Side-chain substitutions in a minibinder directed at dihydrofolate reductase

The target was a dihydrofolate reductase from Bacilli, the enzyme that reduces dihydrofolate to tetrahydrofolate. Its site was formed mainly by helices and loops, and the binder was a miniprotein of 88 residues.

Target sequence: MLAYVWAEDENRLIGKGDALPWRLPADVAFFKKITMRGDIVTGRKTYETIPNRPLPGRKNIVLTTRQDYEAPGAIVVHSKEEILELERNGDEDLYIIGGAVLFKMFEDEVDELYRTVIHKTFDGDTYFDENFDYSKFELVETEKGIVDDKNIYEHTFELWKRK

Starting binder sequence: VFVEIKDKDGKLLGVMDLDNDDFVFSDPLPDVSSYTMTIDPKGKEYVIEVTKDPKNNISVKFKGDVPPEVKKAAEKAVKEQKKFLKSQ

Folding the sequences together gives this model.
Amino acid sequence: MLAYVWAEDENRLIGKGDALPWRLPADVAFFKKITMRGDIVTGRKTYETIPNRPLPGRKNIVLTTRQDYEAPGAIVVHSKEEILELERNGDEDLYIIGGAVLFKMFEDEVDELYRTVIHKTFDGDTYFDENFDYSKFELVETEKGIVDDKNIYEHTFELWKRK
Amino acid sequence: VFVEIKDKDGKLLGVMDLDNDDFVFSDPLPDVSSYTMTIDPKGKEYVIEVTKDPKNNISVKFKGDVPPEVKKAAEKAVKEQKKFLKSQ
């Protein structure tokens, strides 16, 4: 099974430079909870933004065209088909965590979408694909996030499944 | 600057973020004699025809006048496609 896991604002913003434009520890906890179910798949740029890479407790798979790319403690692959082959032949579900290039390239193959919507608008430079076809998916679960002194933005956790 | 590569049937063959050198291609990248590149610098799309000859020489055909940044993006996208084809 192939899934996406990401957070976006009201305008589908997913990044600003090498970072997220918000701090939301509840989303980090949710991300960990979901991705601990299997292996993570990331593009090179997204992988390089993770300070404590590879993310512990999960196999980290880095997808890059750079044939000599070194990612100690991670597995490096070089094409879309290598990810699909790992999905077919592996024992674990694959969780694509970004970035925008991967989210666009695997749209026709992804089975489940774990989307966090942050109910605010931020400034940034990277967006989730505005042309992504949600009509092929059904929203099956929603959970309103808890707002408190550490989680100051209204947020909703969503699960979509391919029809 | 994002670049999308599609075959004649509209199937997505690759996606490139040229500013961050972040690329994904299908493997194998199909041996096609022509395909389309879509280049989107800051919200305006330019669709460009690309032709590959039997010797893997790639030529680009622009419709009308395009900004220099679009020409530069197309040249970089072609270079990255050639690198990927070579690595297969």
């Amino acid at each position: 099974m192939l899934a996406y896991v990401w957070a976006e604002d009201e305008n589908r913003l997913i990044g600003k430079g090498d970072a997220l434009p918000w701090r939301l520890p509840a989303d980090v906890a949710f991300f960990k909870k979901i991705t601990m179910r299997g292996d993570i798949v990331t593009g090179r740029k997204t992988y390089e933004t993770i300070p404590n890479r590879p993310l512990p407790g999960r196999k980290n798979i880095v997808l890059t065209t750079r044939q000599d790319y070194e990612a100690p403690g991670a597995i490096v692959v070089h094409s879309k088909e290598e990810i699909l082959e790992l999905e077919r032949n592996g024992d674990e579900d694959l969780y694509i965590i970004g970035g925008a290039v991967l989210f666009k390239m695997f749209e026709d193959e992804v089975d489940e979408l774990y989307r966090t919507v942050i109910h605010k608008t931020f400034d940034g430079d990277t967006y989730f694909d505005e042309n992504f076809d949600y009509s092929k998916f059904e929203l099956v679960e929603t959970e309103k996030g808890i707002v408190d002194d550490k989680n100051i933005y209204e947020h909703t956790f969503e699960l979509w499944k391919r029809k | 600057v994002f670049v999308e590569i599609k075959d004649k049937d509209g199937k997505l063959l690759g996606v490139m973020d040229l500013d961050n050198d972040d690329f994904v291609f299908s493997d194998p990248l199909p041996d096609v004699s022509s395909y389309t590149m879509t280049i989107d610098p800051k919200g305006k799309e330019y669709v460009i025809e690309v032709t590959k000859d039997p010797k893997n020489n790639i030529s680009v055909k622009f419709k009308g006048d395009v900004p220099p940044e679009v020409k530069k993006a197309a040249e970089k996208a072609v270079k990255e496609q050639k690198k990927f084809l070579k690595s297969q």

The site combined a nonpolar patch (Leu63, Ala100, Val101, Met105), basic residues (Arg44, Lys45, Lys104) and a polar region (Thr65, Gln67, Ser79 to Glu81). The starting binder met it chiefly through three strands, with additional contacts from loops and its helix. All structures and changes in binding were computed, and none was measured. Each mutant was made from the running best, initially the starting design, and compared with it. Substitutions always refer to the binder.

1. Lysine in place of Leu13, serine in place of Gly14 and aspartate in place of Ser87 were predicted to weaken binding greatly. Leu13 and Gly14, in the second strand, had only grazed target Met105, whereas Ser87 in the helix had hydrogen-bonded to target Gln67. The mutant could not be placed reliably on the target, and no single substitution could be blamed.

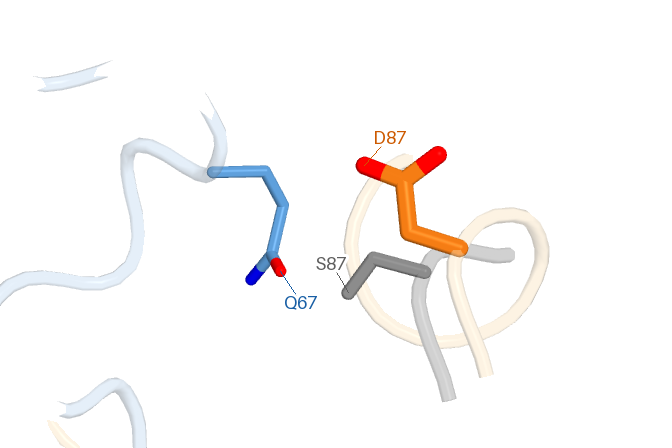
Aspartate in place of Ser87 near target Gln67, overlaid on the earlier pose, with the old side chain gray, the new one orange and the target blue. These views use one predicted model apiece and draw its polar contacts as dashes; some don't hold up in repeat predictions, and the text doesn't count them.

2. With lysine in place of Leu12, tyrosine in place of Leu13 and asparagine in place of Phe84, predicted affinity decreased sharply. The loop residue Leu12 had rested against target Lys104 and Met105, and the helical Phe84 against target Thr65 and Ser79. No dependable complex emerged. Lost nonpolar surface and a new positive charge near target Lys104 were both plausible causes.

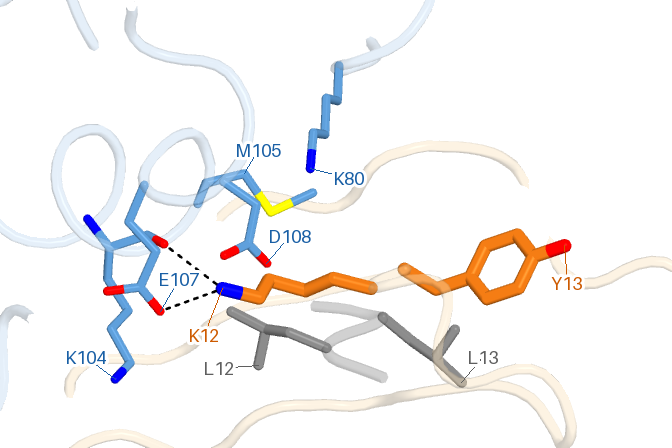
Lysine in place of Leu12 and tyrosine in place of Leu13, with target Lys80, Lys104, Met105, Glu107 and Asp108.

3. Leucine in place of Phe2, glutamine in place of Glu4 and leucine in place of Phe25 were together predicted to be deleterious. In the first strand, Leu2 reached target Ala100 but no longer Val101, and Gln4 touched target Lys104 without the former salt bridge. In the third strand, Leu25 preserved the contact with target Thr65 and the backbone hydrogen bond to target Lys80. Binder Asp21 gained a salt bridge to target Arg66, but this apparently did not offset the losses in the first strand and elsewhere.

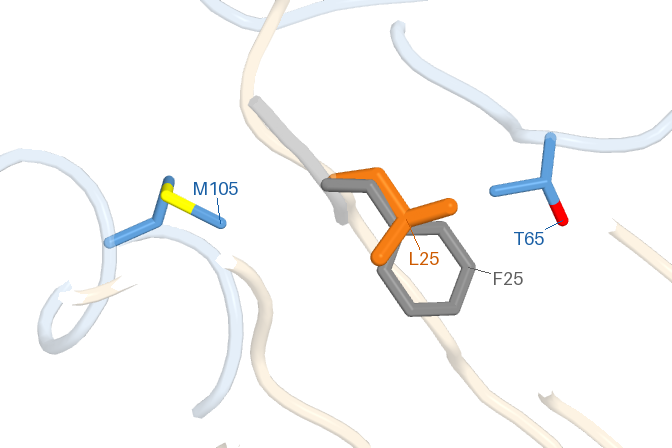
Leucine in place of Phe25, with target Thr65 and Met105.

4. Histidine in place of Glu4 and phenylalanine in place of Asp22 caused a large decrease in predicted affinity. Glu4 had paired with target Lys104, and Asp22 in the third strand had lain against target Lys45 and Val101. The binding mode became uncertain, perhaps because acidic groups had been removed from a basic surface, or because the ring was too bulky for position 22.

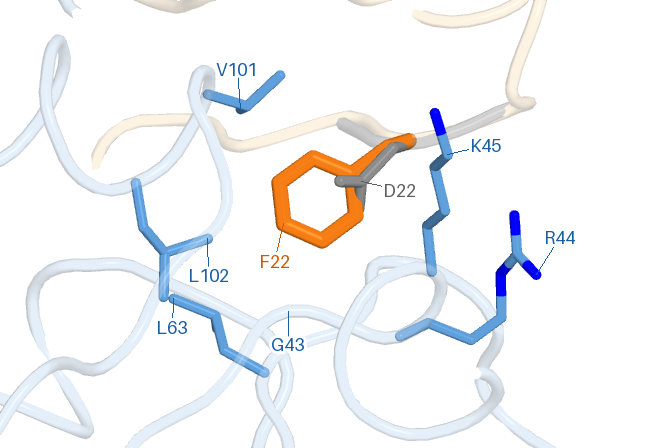
Phenylalanine in place of Asp22, overlaid on the earlier pose near target Arg44, Lys45 and Val101.

5. The mutant with leucine in place of Phe25 and histidine in place of both Asp27 and Ser87 was predicted to bind far more weakly. Leu25 again retained the contacts of its predecessor. The loop residue Asp27 had touched target Ser79 and made a backbone hydrogen bond to target Glu81, but His27 scarcely reached either. His87 stayed against target Gln67 without hydrogen-bonding to it. These polar losses may have contributed, although their effects were not separated.

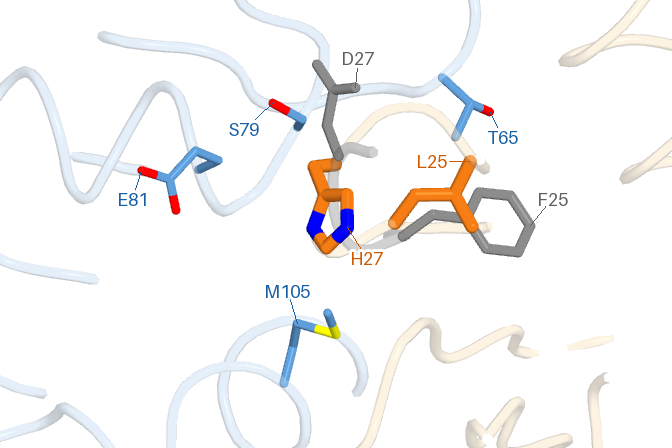
Leucine in place of Phe25 and histidine in place of Asp27, with target Thr65, Ser79, Glu81 and Met105.

6. Tyrosine in place of Phe25, on its own, was predicted to be strongly deleterious. The residue still met target Thr65 and kept its backbone bond to target Lys80. Elsewhere, binder Leu12, Val24 and Ser87 lost their packing against target Lys104, Leu102 and Gln67, respectively. This suggested that accommodating the added hydroxyl shifted the binder across the site.

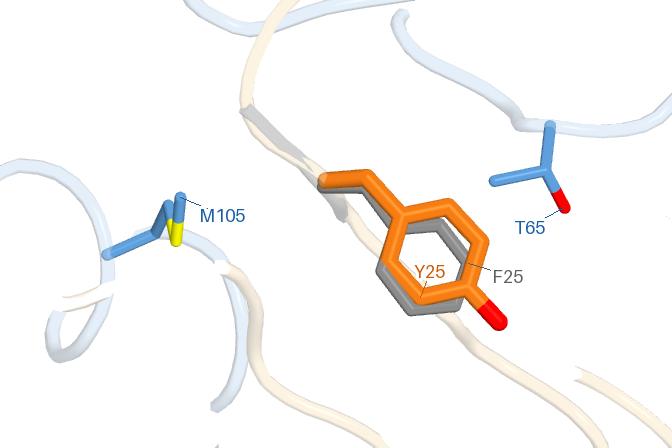
Tyrosine in place of Phe25, with target Thr65 and Met105.

7. Valine in place of Leu13 was predicted to strengthen binding. Both side chains made only marginal contact with target Met105, so the contacts did not explain the gain. Valine is β-branched and favors extended conformations, and it may have steadied the second strand. This mutant became the running best.

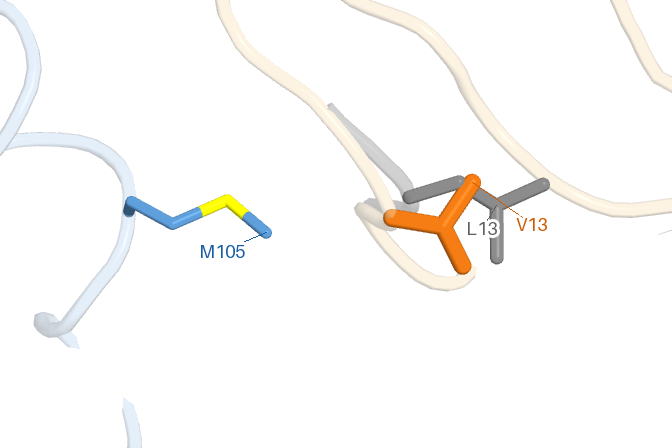
Valine in place of Leu13, with target Met105.

8. With glutamate in place of Asp22 and alanine in place of Val24, predicted affinity increased. Whereas Asp22 had simply lain against target Lys45 and Val101, Glu22 contacted target Gly43, Arg44 and Val101 and hydrogen-bonded to the backbone of Arg44 and Lys45. Its extra methylene probably brought the carboxylate within reach of those amides. Ala24 kept contact with target Met105 but gave up Leu63, Val101 and Leu102, which could have been either a cost or a way of making room. Both substitutions were carried forward, their separate contributions unresolved.

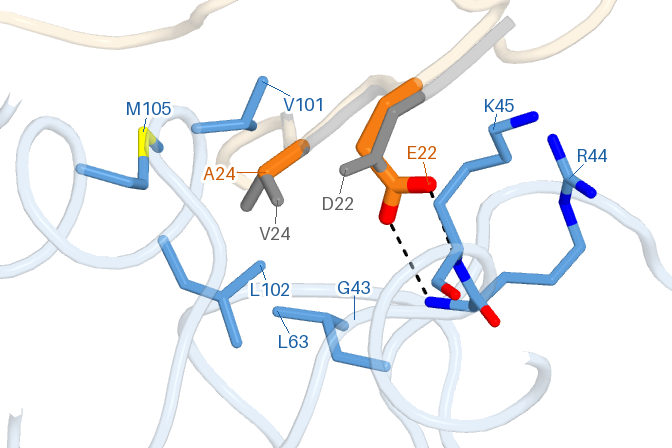
Glutamate in place of Asp22 and alanine in place of Val24, with target Gly43, Arg44, Lys45, Val101 and Met105.

9. Valine in place of Asn20, glutamine in place of Asp21 and histidine in place of Phe84 were predicted to weaken binding severely. Asn20 had touched target Lys45, Asp21 had made a backbone hydrogen bond to target Arg44, and Phe84 had leaned on target Thr65. No trustworthy pose was obtained. Asparagine and aspartate often support tight turns, so their replacement may have distorted the entry to the third strand.

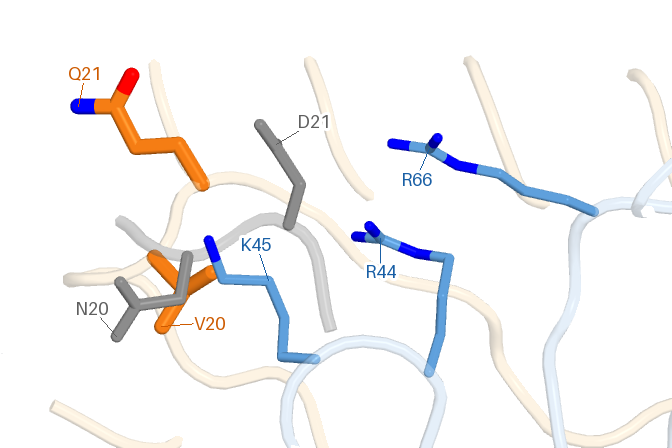
Valine in place of Asn20 and glutamine in place of Asp21, overlaid on the earlier pose near target Arg44, Lys45 and Arg66.

10. Tyrosine in place of both Glu22 and Ser87 lowered predicted affinity steeply. The original residues had hydrogen-bonded to the target, Glu22 at the backbone of Arg44 and Lys45, and Ser87 at Gln67. The mutant's position on the target was unresolved, but a large, neutral ring seemed unlikely to reproduce the fit of a carboxylate.

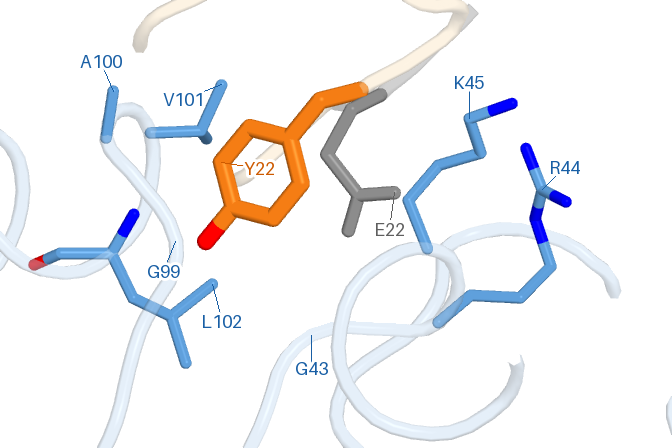
Tyrosine in place of Glu22, overlaid on the earlier pose near target Gly43 to Lys45 and Gly99 to Leu102.

11. Aspartate in place of Glu22, combined with proline in place of Asp27, was predicted to be highly deleterious. Asp22 returned to touching target Lys45 and Val101 without the hydrogen bonds to the target backbone. Pro27 met target Ser79 but lost the backbone bond to target Glu81. The result was consistent with a need for glutamate's reach, although the rigid proline could also have been responsible.

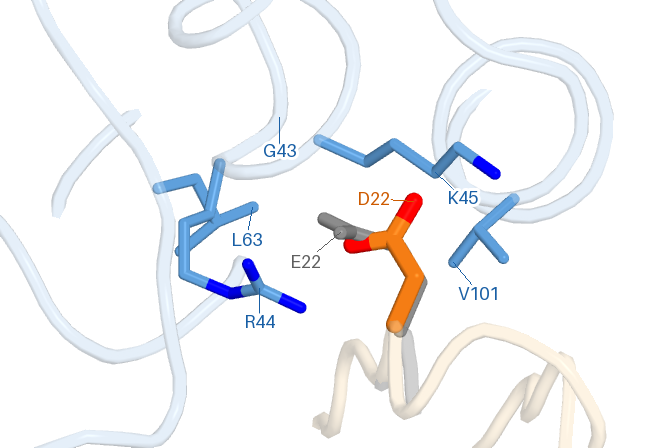
Aspartate in place of Glu22, with target Gly43, Arg44, Lys45, Leu63 and Val101.

12. Arginine in place of Lys6, aspartate in place of Pro28 and leucine in place of Lys63 were predicted to be beneficial. None of the original residues had contacted the target persistently. From the first strand, Arg6 formed a salt bridge with target Glu107, despite approaching the like-charged target Lys104. Asp28 and Leu63, both in loops, made no lasting contact, but binder Asp27 gained a hydrogen bond to target Ser79 and packing against the similarly acidic target Glu81. Either the salt bridge or a relaxed loop might have helped, and all three substitutions entered the running best.

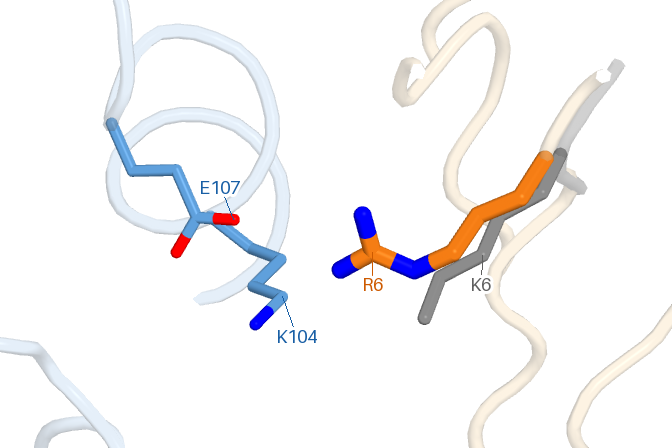
Arginine in place of Lys6, with target Lys104 and Glu107.

13. Alanine in place of Gly14, glutamine in place of Asn20 and leucine in place of Pro30 left predicted affinity essentially unchanged. Position 14 still only brushed target Met105, and position 30 remained unengaged. Gln20 lost the backbone bond to target Arg44 and most contact with target Lys45, while binder Phe84 lost its packing against target Thr65. These contacts appeared dispensable or compensated here, and the substitutions were not retained.

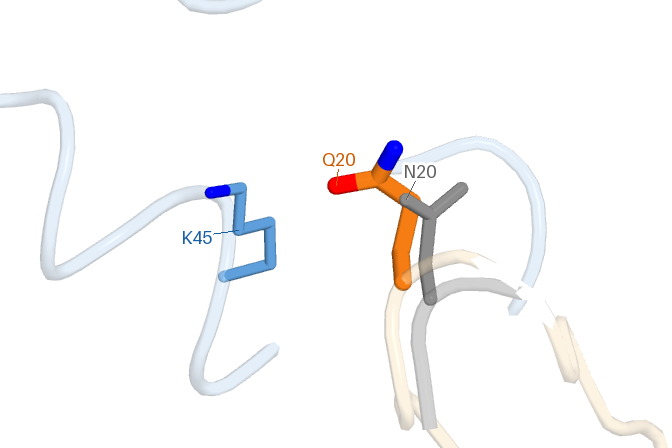
Glutamine in place of Asn20, with target Lys45.

14. Methionine in place of Phe2 was predicted to be neutral. The ring had lain across target Ala100, Val101 and Lys104, whereas methionine only skimmed Val101. Aromatic packing at this position therefore seemed inessential. The running best kept Phe2.

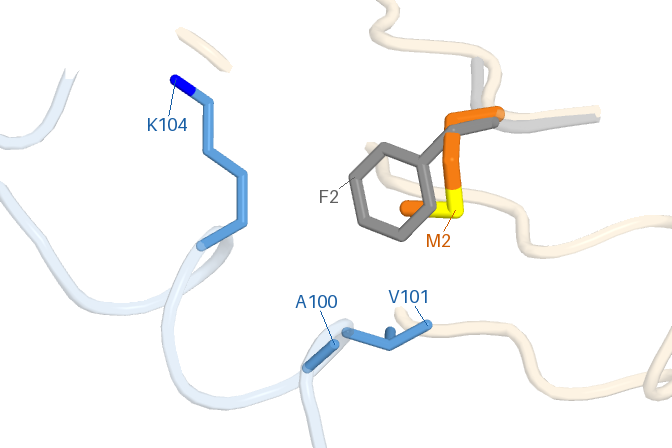
Methionine in place of Phe2, with target Ala100, Val101 and Lys104.

15. With histidine in place of Asp17, aspartate in place of Glu22 and leucine in place of Phe23, predicted affinity decreased greatly. Asp17 and Phe23 had been peripheral, both grazing target Val101 and the latter also Thr65. Glu22 had by then added a salt bridge with target Arg44 to its hydrogen bonds. Shortening it was a plausible cause, but the mutant gave no reliable complex, and effects on the binder's sheet could not be excluded.

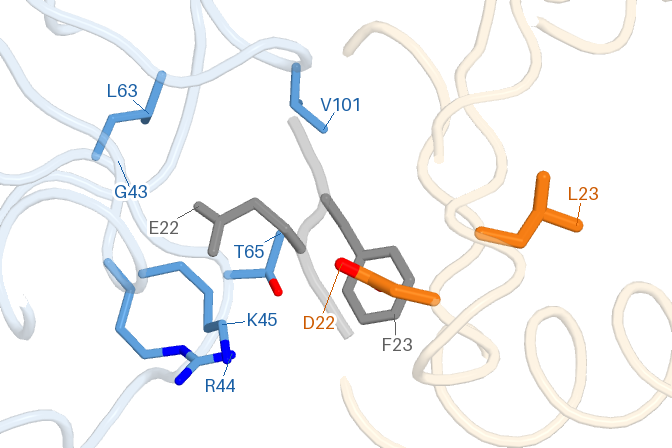
Aspartate in place of Glu22 and leucine in place of Phe23, overlaid on the earlier pose near target Arg44, Lys45, Thr65 and Val101.

The best design overall was mutant 12, which differed from the start by Arg6, Val13, Glu22, Ala24, Asp28 and Leu63. It was predicted to bind far more strongly than the starting design, with a confidently modelled interface.

Final binder sequence: VFVEIRDKDGKLVGVMDLDNDEFAFSDDLPDVSSYTMTIDPKGKEYVIEVTKDPKNNISVKFLGDVPPEVKKAAEKAVKEQKKFLKSQ

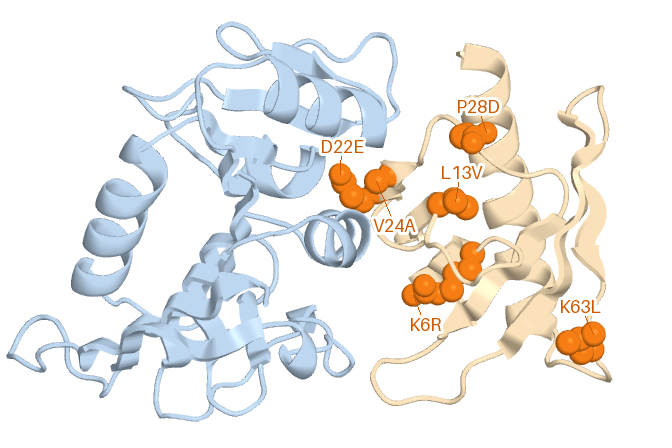
The final complex, with the target pale blue, the binder pale orange and side chains that differ from the start as orange spheres.

Taken together, the predictions favored a binder anchored through its third strand, with glutamate at position 22 reaching the backbone of target Arg44 and Lys45, and phenylalanine at 25 lying against target Thr65 while its backbone paired with target Lys80. Nonpolar residues at 12, 15 and 24 covered the patch around target Val101 and Met105, with alanine sufficient at 24 alongside Glu22, and valine was preferred to leucine at 13. The favored design also matched charges, setting Glu4 against target Lys104 and Arg6 against target Glu107, and kept small hydrogen-bonding residues at 27 and 87. Position 2 tolerated methionine. The clearest substitution to avoid was tyrosine at 25. On the weaker evidence of combined substitutions, the predictions also disfavored shorter or aromatic residues at 22, loss of the acid at 4, lysine at 12, polar residues at 84, and replacement of Asp27 or Ser87.